Substitutions in an antibody Fv designed against a Photobacterium DUF3316 protein

The target, from a DUF3316 domain-containing protein of Photobacterium, had this sequence: MNKLLVALTTLLISCSTFAFSWDSKQENINLTAGVSDSREGAYQLGRQFASNIEQSSPKKLKRTLGIYEYGLKTNSIQIDDSQIEVDEFSTAQGDVKYRAVVNVGYSYDIREANNR

The starting binder, an antibody Fv, had this sequence: VH: EVQLQQSGPELVQPGASVKISCKTSGYKFTRYSIHWVKQSHGKSLEWIGGIGPLFGFTSYKQSFKDKATLTVDKSSSTAYMELNSLTSEDSAVYYCATRYRGYWGQGTLVTVSA VL: DILLTQSPAILSVSPGERVSFSCRASQSVDDELHWFQQRINGSPRLLIEYATSLASGIPSRFSGSGSGTDFTLTINSVESEDIADYYCQQIDDITLTFGSGTKLEIK

The predicted pose of the binder on its target:
């Protein structure tokens, strides 16, 4: 009698663990959005770039973000956050330029190895 | 549980404007872009535009660029669509939806009288 | 804009029959295509995402196939609750588009 009850309990625990087969990954990447002659122009390039990324399909995001994970669920890729940084620099000719860099926070799901 | 709750039906006169709300819950608002869809009675679905929740940049179908204005309020997790200069051709059900994962609002009926 | 052409406009079948819905894209959308069901007075409901993946909570009698430009939604054995309009949607382009829909009728 006790061994049957233990078997039923073990089975219920095992069934519960089968319901959760995904891992969620969170990553960040810096992407160059462009260069402008003005700081505000660079911020505008950054905002346009961030908006385009936020509205890109998961498959396009996979390529843009360079995601190479075994068991990746491509349709799970999404943008969680973005921040725009503008770096001032000078060319050798003395021209001051502004580079927009977008830090993109993103997430995706991968399938556990035992569920391939 | 993810929900997109739209504001109630609108009965308006020609030439007026209407602003439809789409309040989201059950997920982080900035995780999915929101897009809007028009469905006239007995017609198919027509995409209006979409909005990125982080910076509020928009994209529009060309025919809606002068008709619709999309905005978001991150503090209330709410997206909005304003339709201006209403005519009887604007009478329809309007849906908000997430671009990904297929979550849809219940729809908002807009009726332009006359 | 990417045009989606659905055919036929109306399918009329008996309960238990297998039925297929066609969607053709004007250019390749790879697998970036979704299928939706819309019952009378209802909101669109996601059936199939990314051409072939069954959405959560959708009965297994629904399936999707295809890639590139030609896509098919199939119901293996039609039930009376399947009376609805069915739409394809591409998400490959930033400008989303829908097919014109196929109405399913049950004899």

The site comprised a largely helical stretch of the target from R47 to K60, together with N75 and a strand from Q78 to I84. The binder's VH loops reached both helix and strand, while its VL loops met Q55, S57, K59 and K60. Throughout, binder residues are marked VH or VL, and unmarked residues are the target's. Numbering runs sequentially along each chain and follows no antibody scheme. All structures and binding effects came from computation, not from experiment.

In step 1, the VL I94->L variant's predicted grip on the target was looser than that of the starting design, which remained the running best. The isoleucine, in CDR-L3, had rested against Q55, whereas the leucine variant could not be placed reliably. Since the two side chains are isomers, shape probably mattered more than hydrophobicity.

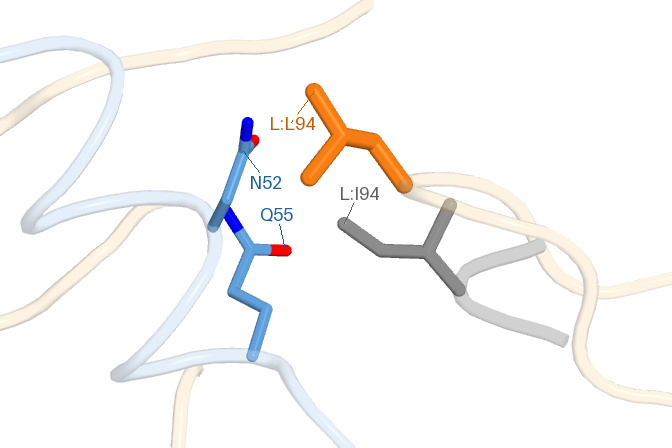
VL I94->L is shown near N52 and Q55, with the old side chain gray, the new one orange and target residues blue. Dashes in these pictures mark polar contacts in a single prediction; some don't hold up in repeat predictions, and the text doesn't count them.

Step 2 tried VH G50->H in CDR-H2. Benchmarked against the running best, the variant ranked lower for predicted binding. The glycine had only grazed Q55, and histidine gave no dependable model of the complex. There may have been too little room for a ring where no side chain had been.

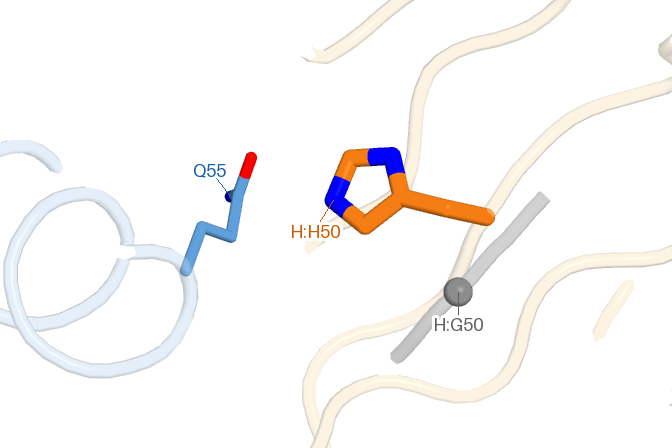
VH G50->H is shown beside target Q55.

Step 3 assessed VL E32->N + VL E49->N, and the variant was predicted to bind far less strongly than the running best. VL E32 in CDR-L1 had hydrogen-bonded to S57, while the framework residue VL E49 had brushed N75. The variant's binding position was uncertain. Removing two negative charges plausibly reduced attraction to the region around K59 and K60, although neither substitution was tested alone.

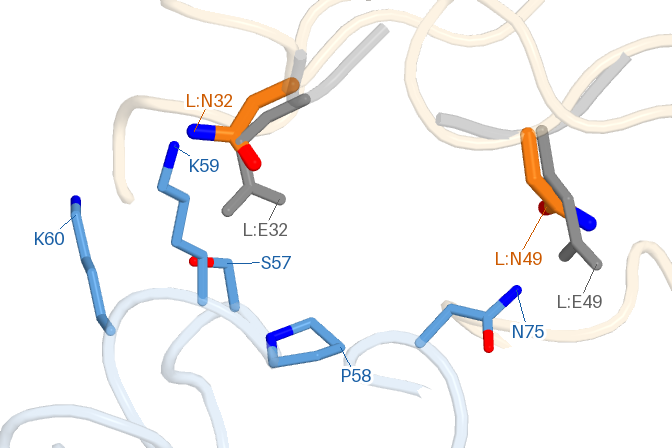
VL E32->N + VL E49->N is overlaid on the earlier pose, with target S57, K59, K60 and N75.

Given VH R31->S + VL I94->T in step 4, predicted binding dropped. The CDR-H1 arginine had lain against Q78 and hydrogen-bonded to it, and the isoleucine had contacted Q55. The smaller replacements may have covered these glutamines less well, but no trustworthy structure was available to confirm it.

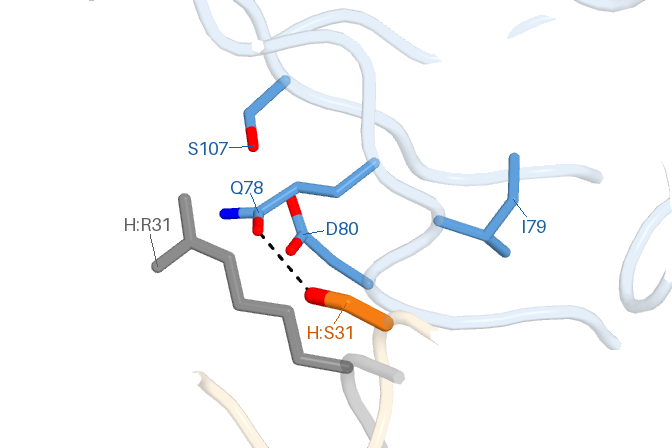
VH R31->S is shown with target Q78, I79 and D80.

In step 5, there was reason to expect that VH F55->S made binding neither appreciably stronger nor weaker. The CDR-H2 phenylalanine had packed against A50 and S82. Serine instead hydrogen-bonded to E54 through both backbone and side chain, so polar bonding apparently compensated for lost packing. The substitution was not kept.

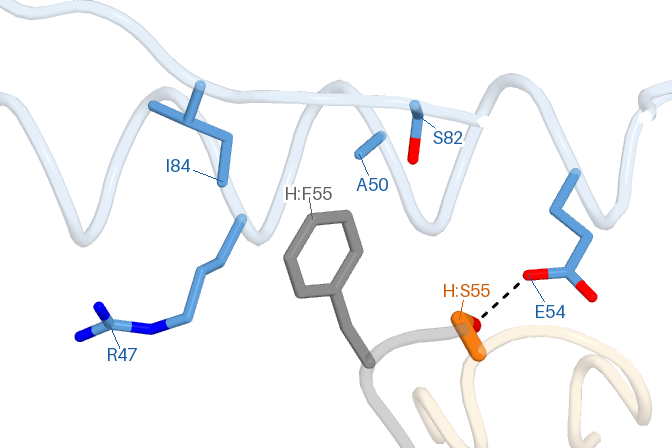
VH F55->S is shown among target R47, A50, E54, S82 and I84.

In step 6, the VL D92->Q variant's modelled grip was about as tight as before. The CDR-L3 aspartate had made a backbone hydrogen bond to K60, which the glutamine scarcely reached. That bond therefore seemed to contribute little in this design, and the running best was unchanged.

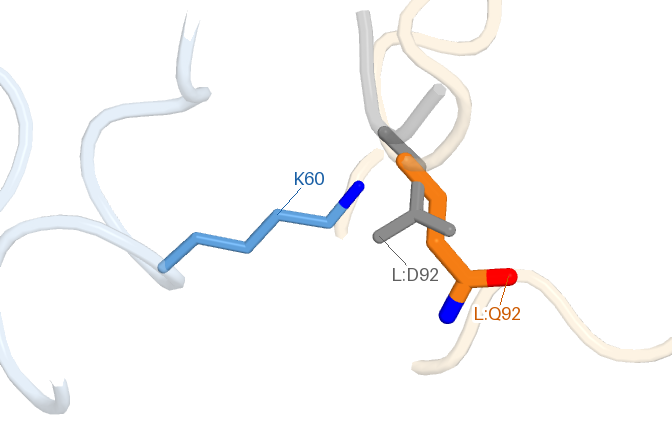
VL D92->Q is shown beside target K60.

Step 7 combined VH T30->R + VH F57->V + VH Y100->F. Set against the running best, this variant ranked higher for predicted binding and replaced it. In CDR-H1, the arginine extended a marginal contact with I79 to D80 and D81. In CDR-H2, valine preserved the packing against R47 and S51 with less bulk.

In CDR-H3, VH Y100 had covered S56, S57 and P58 and bonded to the S57 backbone. Phenylalanine lacked that bond and lay over Q55, S56 and S57. VH F55 also gained contact with R47. A positive charge near the aspartates or a better fit along the helix could have helped, but no single substitution could be credited.

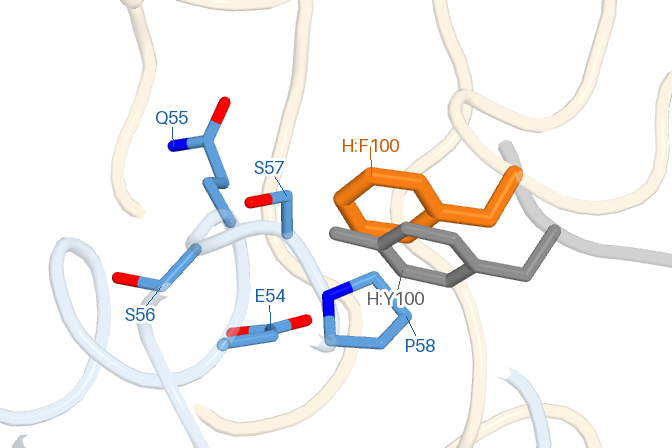
VH Y100->F is shown along target E54 to P58.

The VH R99->L variant of step 8 was computed to bind less strongly than the new running best. The CDR-H3 arginine had pressed against Q55 and hydrogen-bonded to its backbone. Leucine, shorter and without a side-chain donor, made no lasting contact. New hydrogen bonds from VH V57 to S51 and Q55, and from VH S59 to Q55, apparently did not make up the loss.

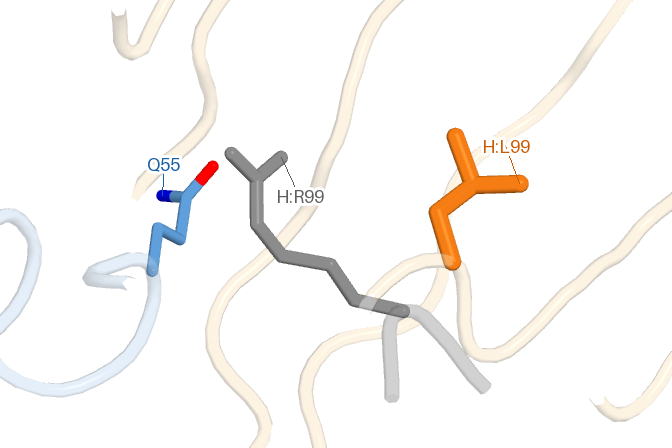
VH R99->L is shown next to target Q55.

With VH F55->D + VL D30->E in step 9, predicted binding fell steeply. The phenylalanine had sat among R47, A50, S82 and I84, and the CDR-L1 aspartate had formed a salt bridge with K59. No reliable arrangement emerged for the variant. Serine had earlier been tolerated at VH position 55, so loss of the ring alone seemed an insufficient cause. A charge on that partly nonpolar patch, a disturbed salt bridge, or both could have been responsible.

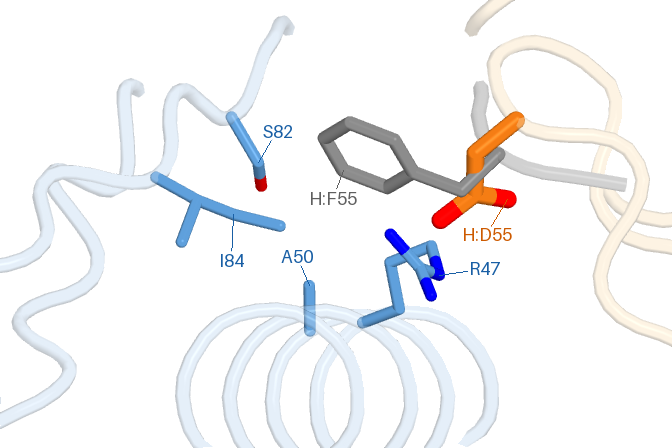
VH F55->D is overlaid on the earlier pose, with target R47, A50, S82 and I84.

In step 10, VH F100->I was expected to make binding weaker. Where the ring had spanned Q55, S56 and S57, isoleucine met S57 and P58, and VH S33 came against Q55. A flat aromatic face probably suited this loop better than a branched aliphatic group, and phenylalanine stayed.

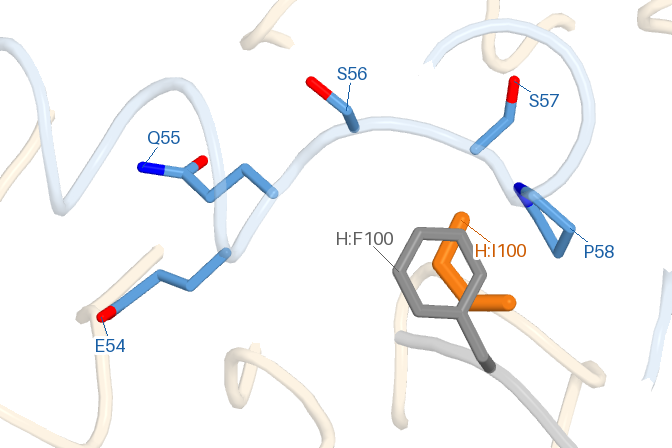
VH F100->I is shown along target E54 to P58.

In step 11, the VH Y32->F + VL I94->T variant's predicted grip was looser than before. VH position 32, in CDR-H1, lost its faint contact with Q78. The threonine skimmed N52 and Q55, much as isoleucine had skimmed Q55. Elsewhere, VH R101 gained a hydrogen bond to the N75 backbone, but VL Y50 lost its packing against P58, so the cost may have been indirect.

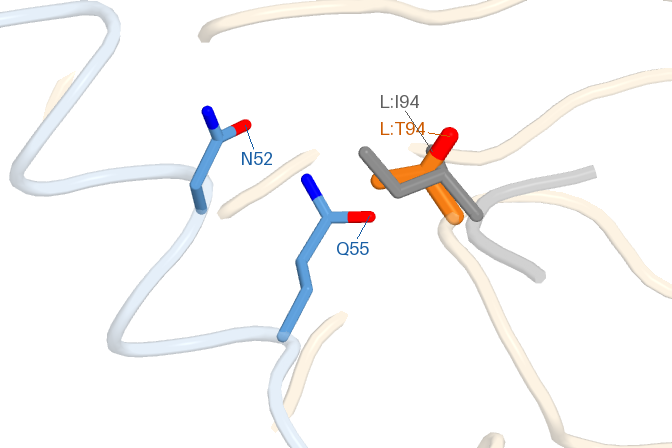
VL I94->T is shown near target N52 and Q55.

Step 12 tried VL E32->N + VL E49->Q, which ranked far below the running best for predicted binding. VL E32 had bonded to S57, VL E49 had held no persistent contact, and the variant could not be positioned with confidence. The resemblance to step 3 cast suspicion on the shared VL E32->N, although both variants also removed the charge of VL E49.

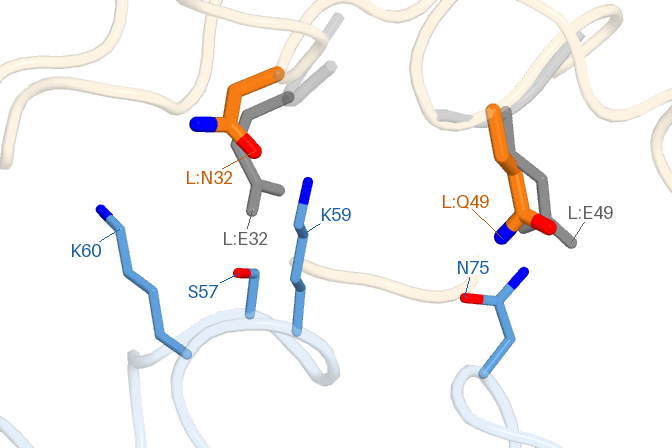
VL E32->N + VL E49->Q is overlaid on the earlier pose, with target S57, K59, K60 and N75.

Step 13 assessed VH R31->Y. The variant was predicted to bind more strongly and became the running best. The arginine had by then been lying against Q78 and forming a salt bridge with D80, whereas tyrosine packed against both residues. Exposed salt bridges often yield little because water competes for the charges, so a broad ring on the strand may have been worth more.

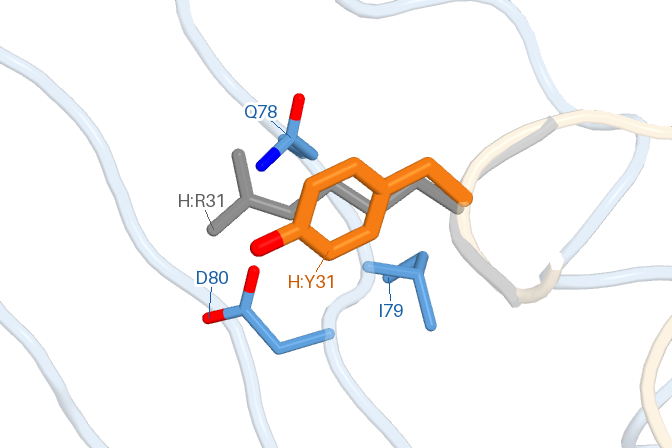
VH R31->Y is shown with target Q78, I79 and D80.

Given VH R30->E + VH P53->G in step 14, computed binding dropped sharply. The arginine had hydrogen-bonded to the D80 backbone, and the CDR-H2 proline had leaned on E54. The variant yielded no convincing complex. Glutamate might have been repelled by D80 and D81, and glycine might have slackened the loop, but these effects could not be separated.

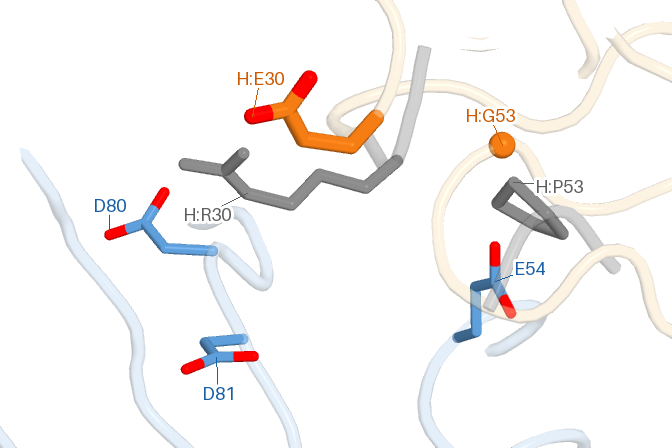
VH R30->E + VH P53->G is shown with target E54, D80 and D81.

In step 15, there was reason to expect that VH L54->H weakened binding. The CDR-H2 leucine had packed across E54, D81 and S82. Histidine kept only E54, adding a backbone hydrogen bond to it, while VH F100 picked up P58. The lost strand contacts apparently outweighed these gains, and the running best stood.

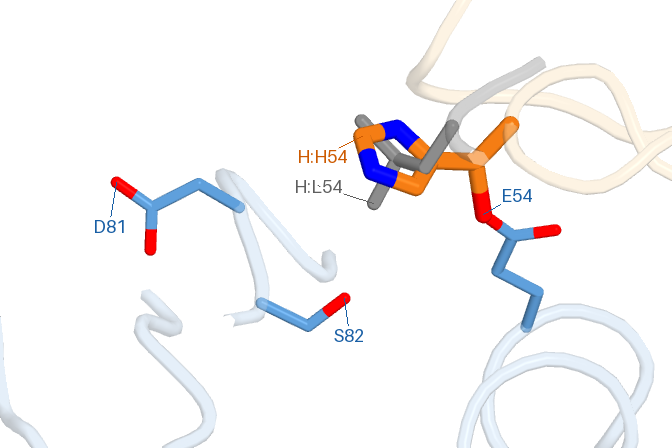
VH L54->H is shown with target E54, D81 and S82.

In step 16, the VH P53->T + VH L54->H variant's predicted grip was tighter than before, and both substitutions were carried forward. Proline had merely rested on E54. Threonine, which has the backbone NH and hydroxyl that proline lacks, hydrogen-bonded to E54 through backbone and side chain. The histidine now retained leucine's contacts with E54, D81 and S82 and added a hydrogen bond to S82.

Comparison with step 15 showed that adding threonine turned a predicted loss into a gain, perhaps partly by letting the loop seat the histidine differently. Whether threonine would have helped beside leucine was not tested.

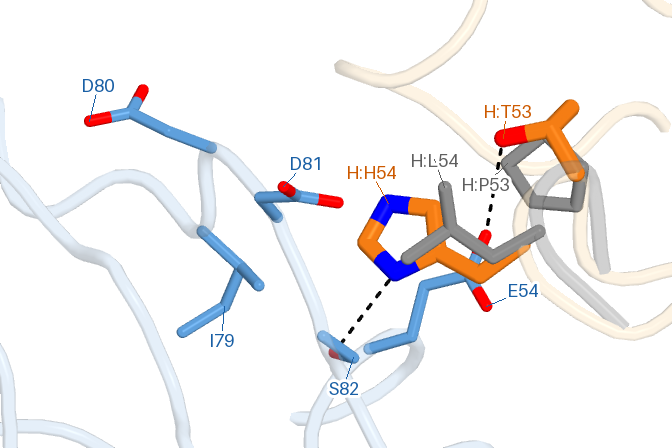
VH P53->T + VH L54->H is shown with target E54 and I79 to S82.

Step 17 introduced VH R99->H. Benchmarked against the running best, it ranked far lower for predicted binding. Like arginine, histidine lay against Q55 and bonded to its backbone. In addition, VH S33 and VH H35 engaged Q55, and VH R101 bonded to the N75 backbone. These contacts did not explain the loss. Arginine's positive charge may have mattered, since leucine in step 8 lacked it and histidine is mostly neutral.

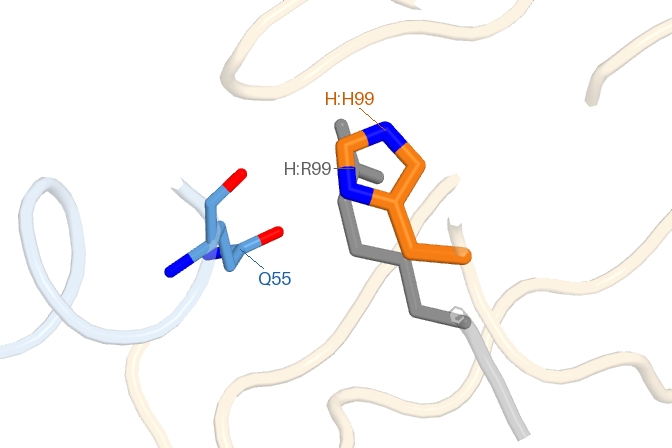
VH R99->H is shown next to target Q55.

The VH F55->Y variant of step 18 was predicted to bind less strongly than the running best. Tyrosine still packed against R47, A50 and I84, and exchanged packing against S82 for hydrogen bonds to it. However, VH T53 lost its bonds to E54, and VH H54 lost contact with D81. Accommodating the hydroxyl seemed to have unsettled the neighbouring residues.

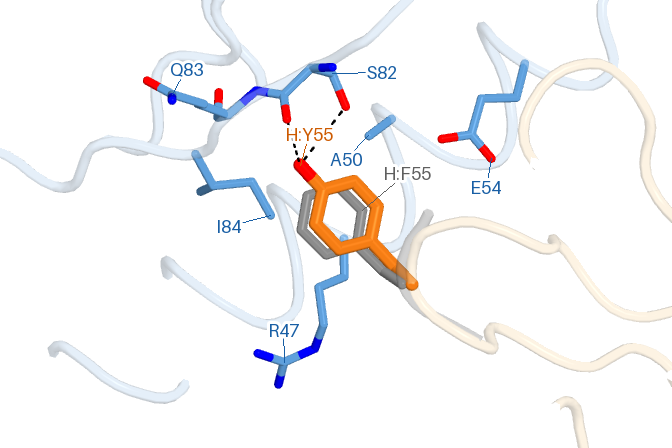
VH F55->Y is shown among target R47, A50, E54, S82 and I84.

The best design overall came from step 16 and carried VH T30->R + VH R31->Y + VH P53->T + VH L54->H + VH F57->V + VH Y100->F, with VL unchanged. Its predicted binding was far better than that of the start, and its interface was modelled with moderate confidence.

Its sequence was: VH: EVQLQQSGPELVQPGASVKISCKTSGYKFRYYSIHWVKQSHGKSLEWIGGIGTHFGVTSYKQSFKDKATLTVDKSSSTAYMELNSLTSEDSAVYYCATRFRGYWGQGTLVTVSA VL: DILLTQSPAILSVSPGERVSFSCRASQSVDDELHWFQQRINGSPRLLIEYATSLASGIPSRFSGSGSGTDFTLTINSVESEDIADYYCQQIDDITLTFGSGTKLEIK

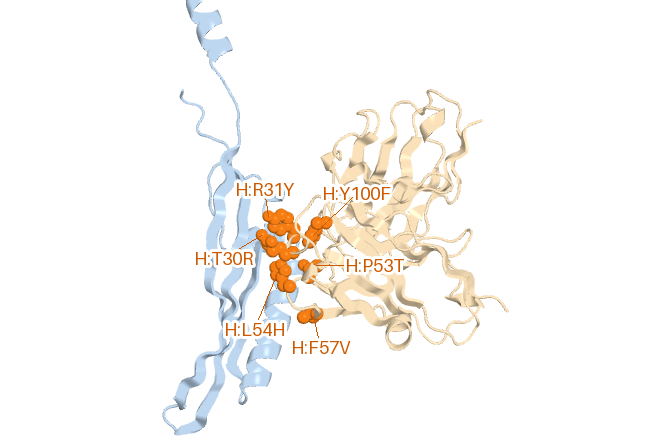
The final complex is shown with the target pale blue, the binder pale orange and side chains that differ from the start as orange spheres.

Along the target's strand, the predictions favored an aromatic side chain at VH position 31 over Q78 and D80, accompanied by VH R30 near the aspartates. Between strand and helix, they favored the hydrogen-bonding pair VH T53 and VH H54 for E54 and S82, with VH F55 covering R47, A50 and I84. A small hydrophobic residue sufficed at VH position 57. Over Q55 to S57, they preferred arginine at VH position 99 and a ring at VH position 100. Toward the lysines, they favored an acidic VL surface, with VL D30 paired to K59 and VL E32 bonded to S57. VL D92 met K60 but had tolerated glutamine, and VL Y50 covered P58 and N75.

The predictions argued against replacing VH R99 or VL I94, neutralizing VL E32 and VL E49 together, putting a bulky residue at VH G50, using VH H54 without VH T53, or adding a hydroxyl to VH F55. Acids at VH positions 30 and 55 were also suspect, although each was tried only alongside another substitution. New hydrogen bonds alone did not ensure better predicted binding, and were best judged together with the packing and charge around them.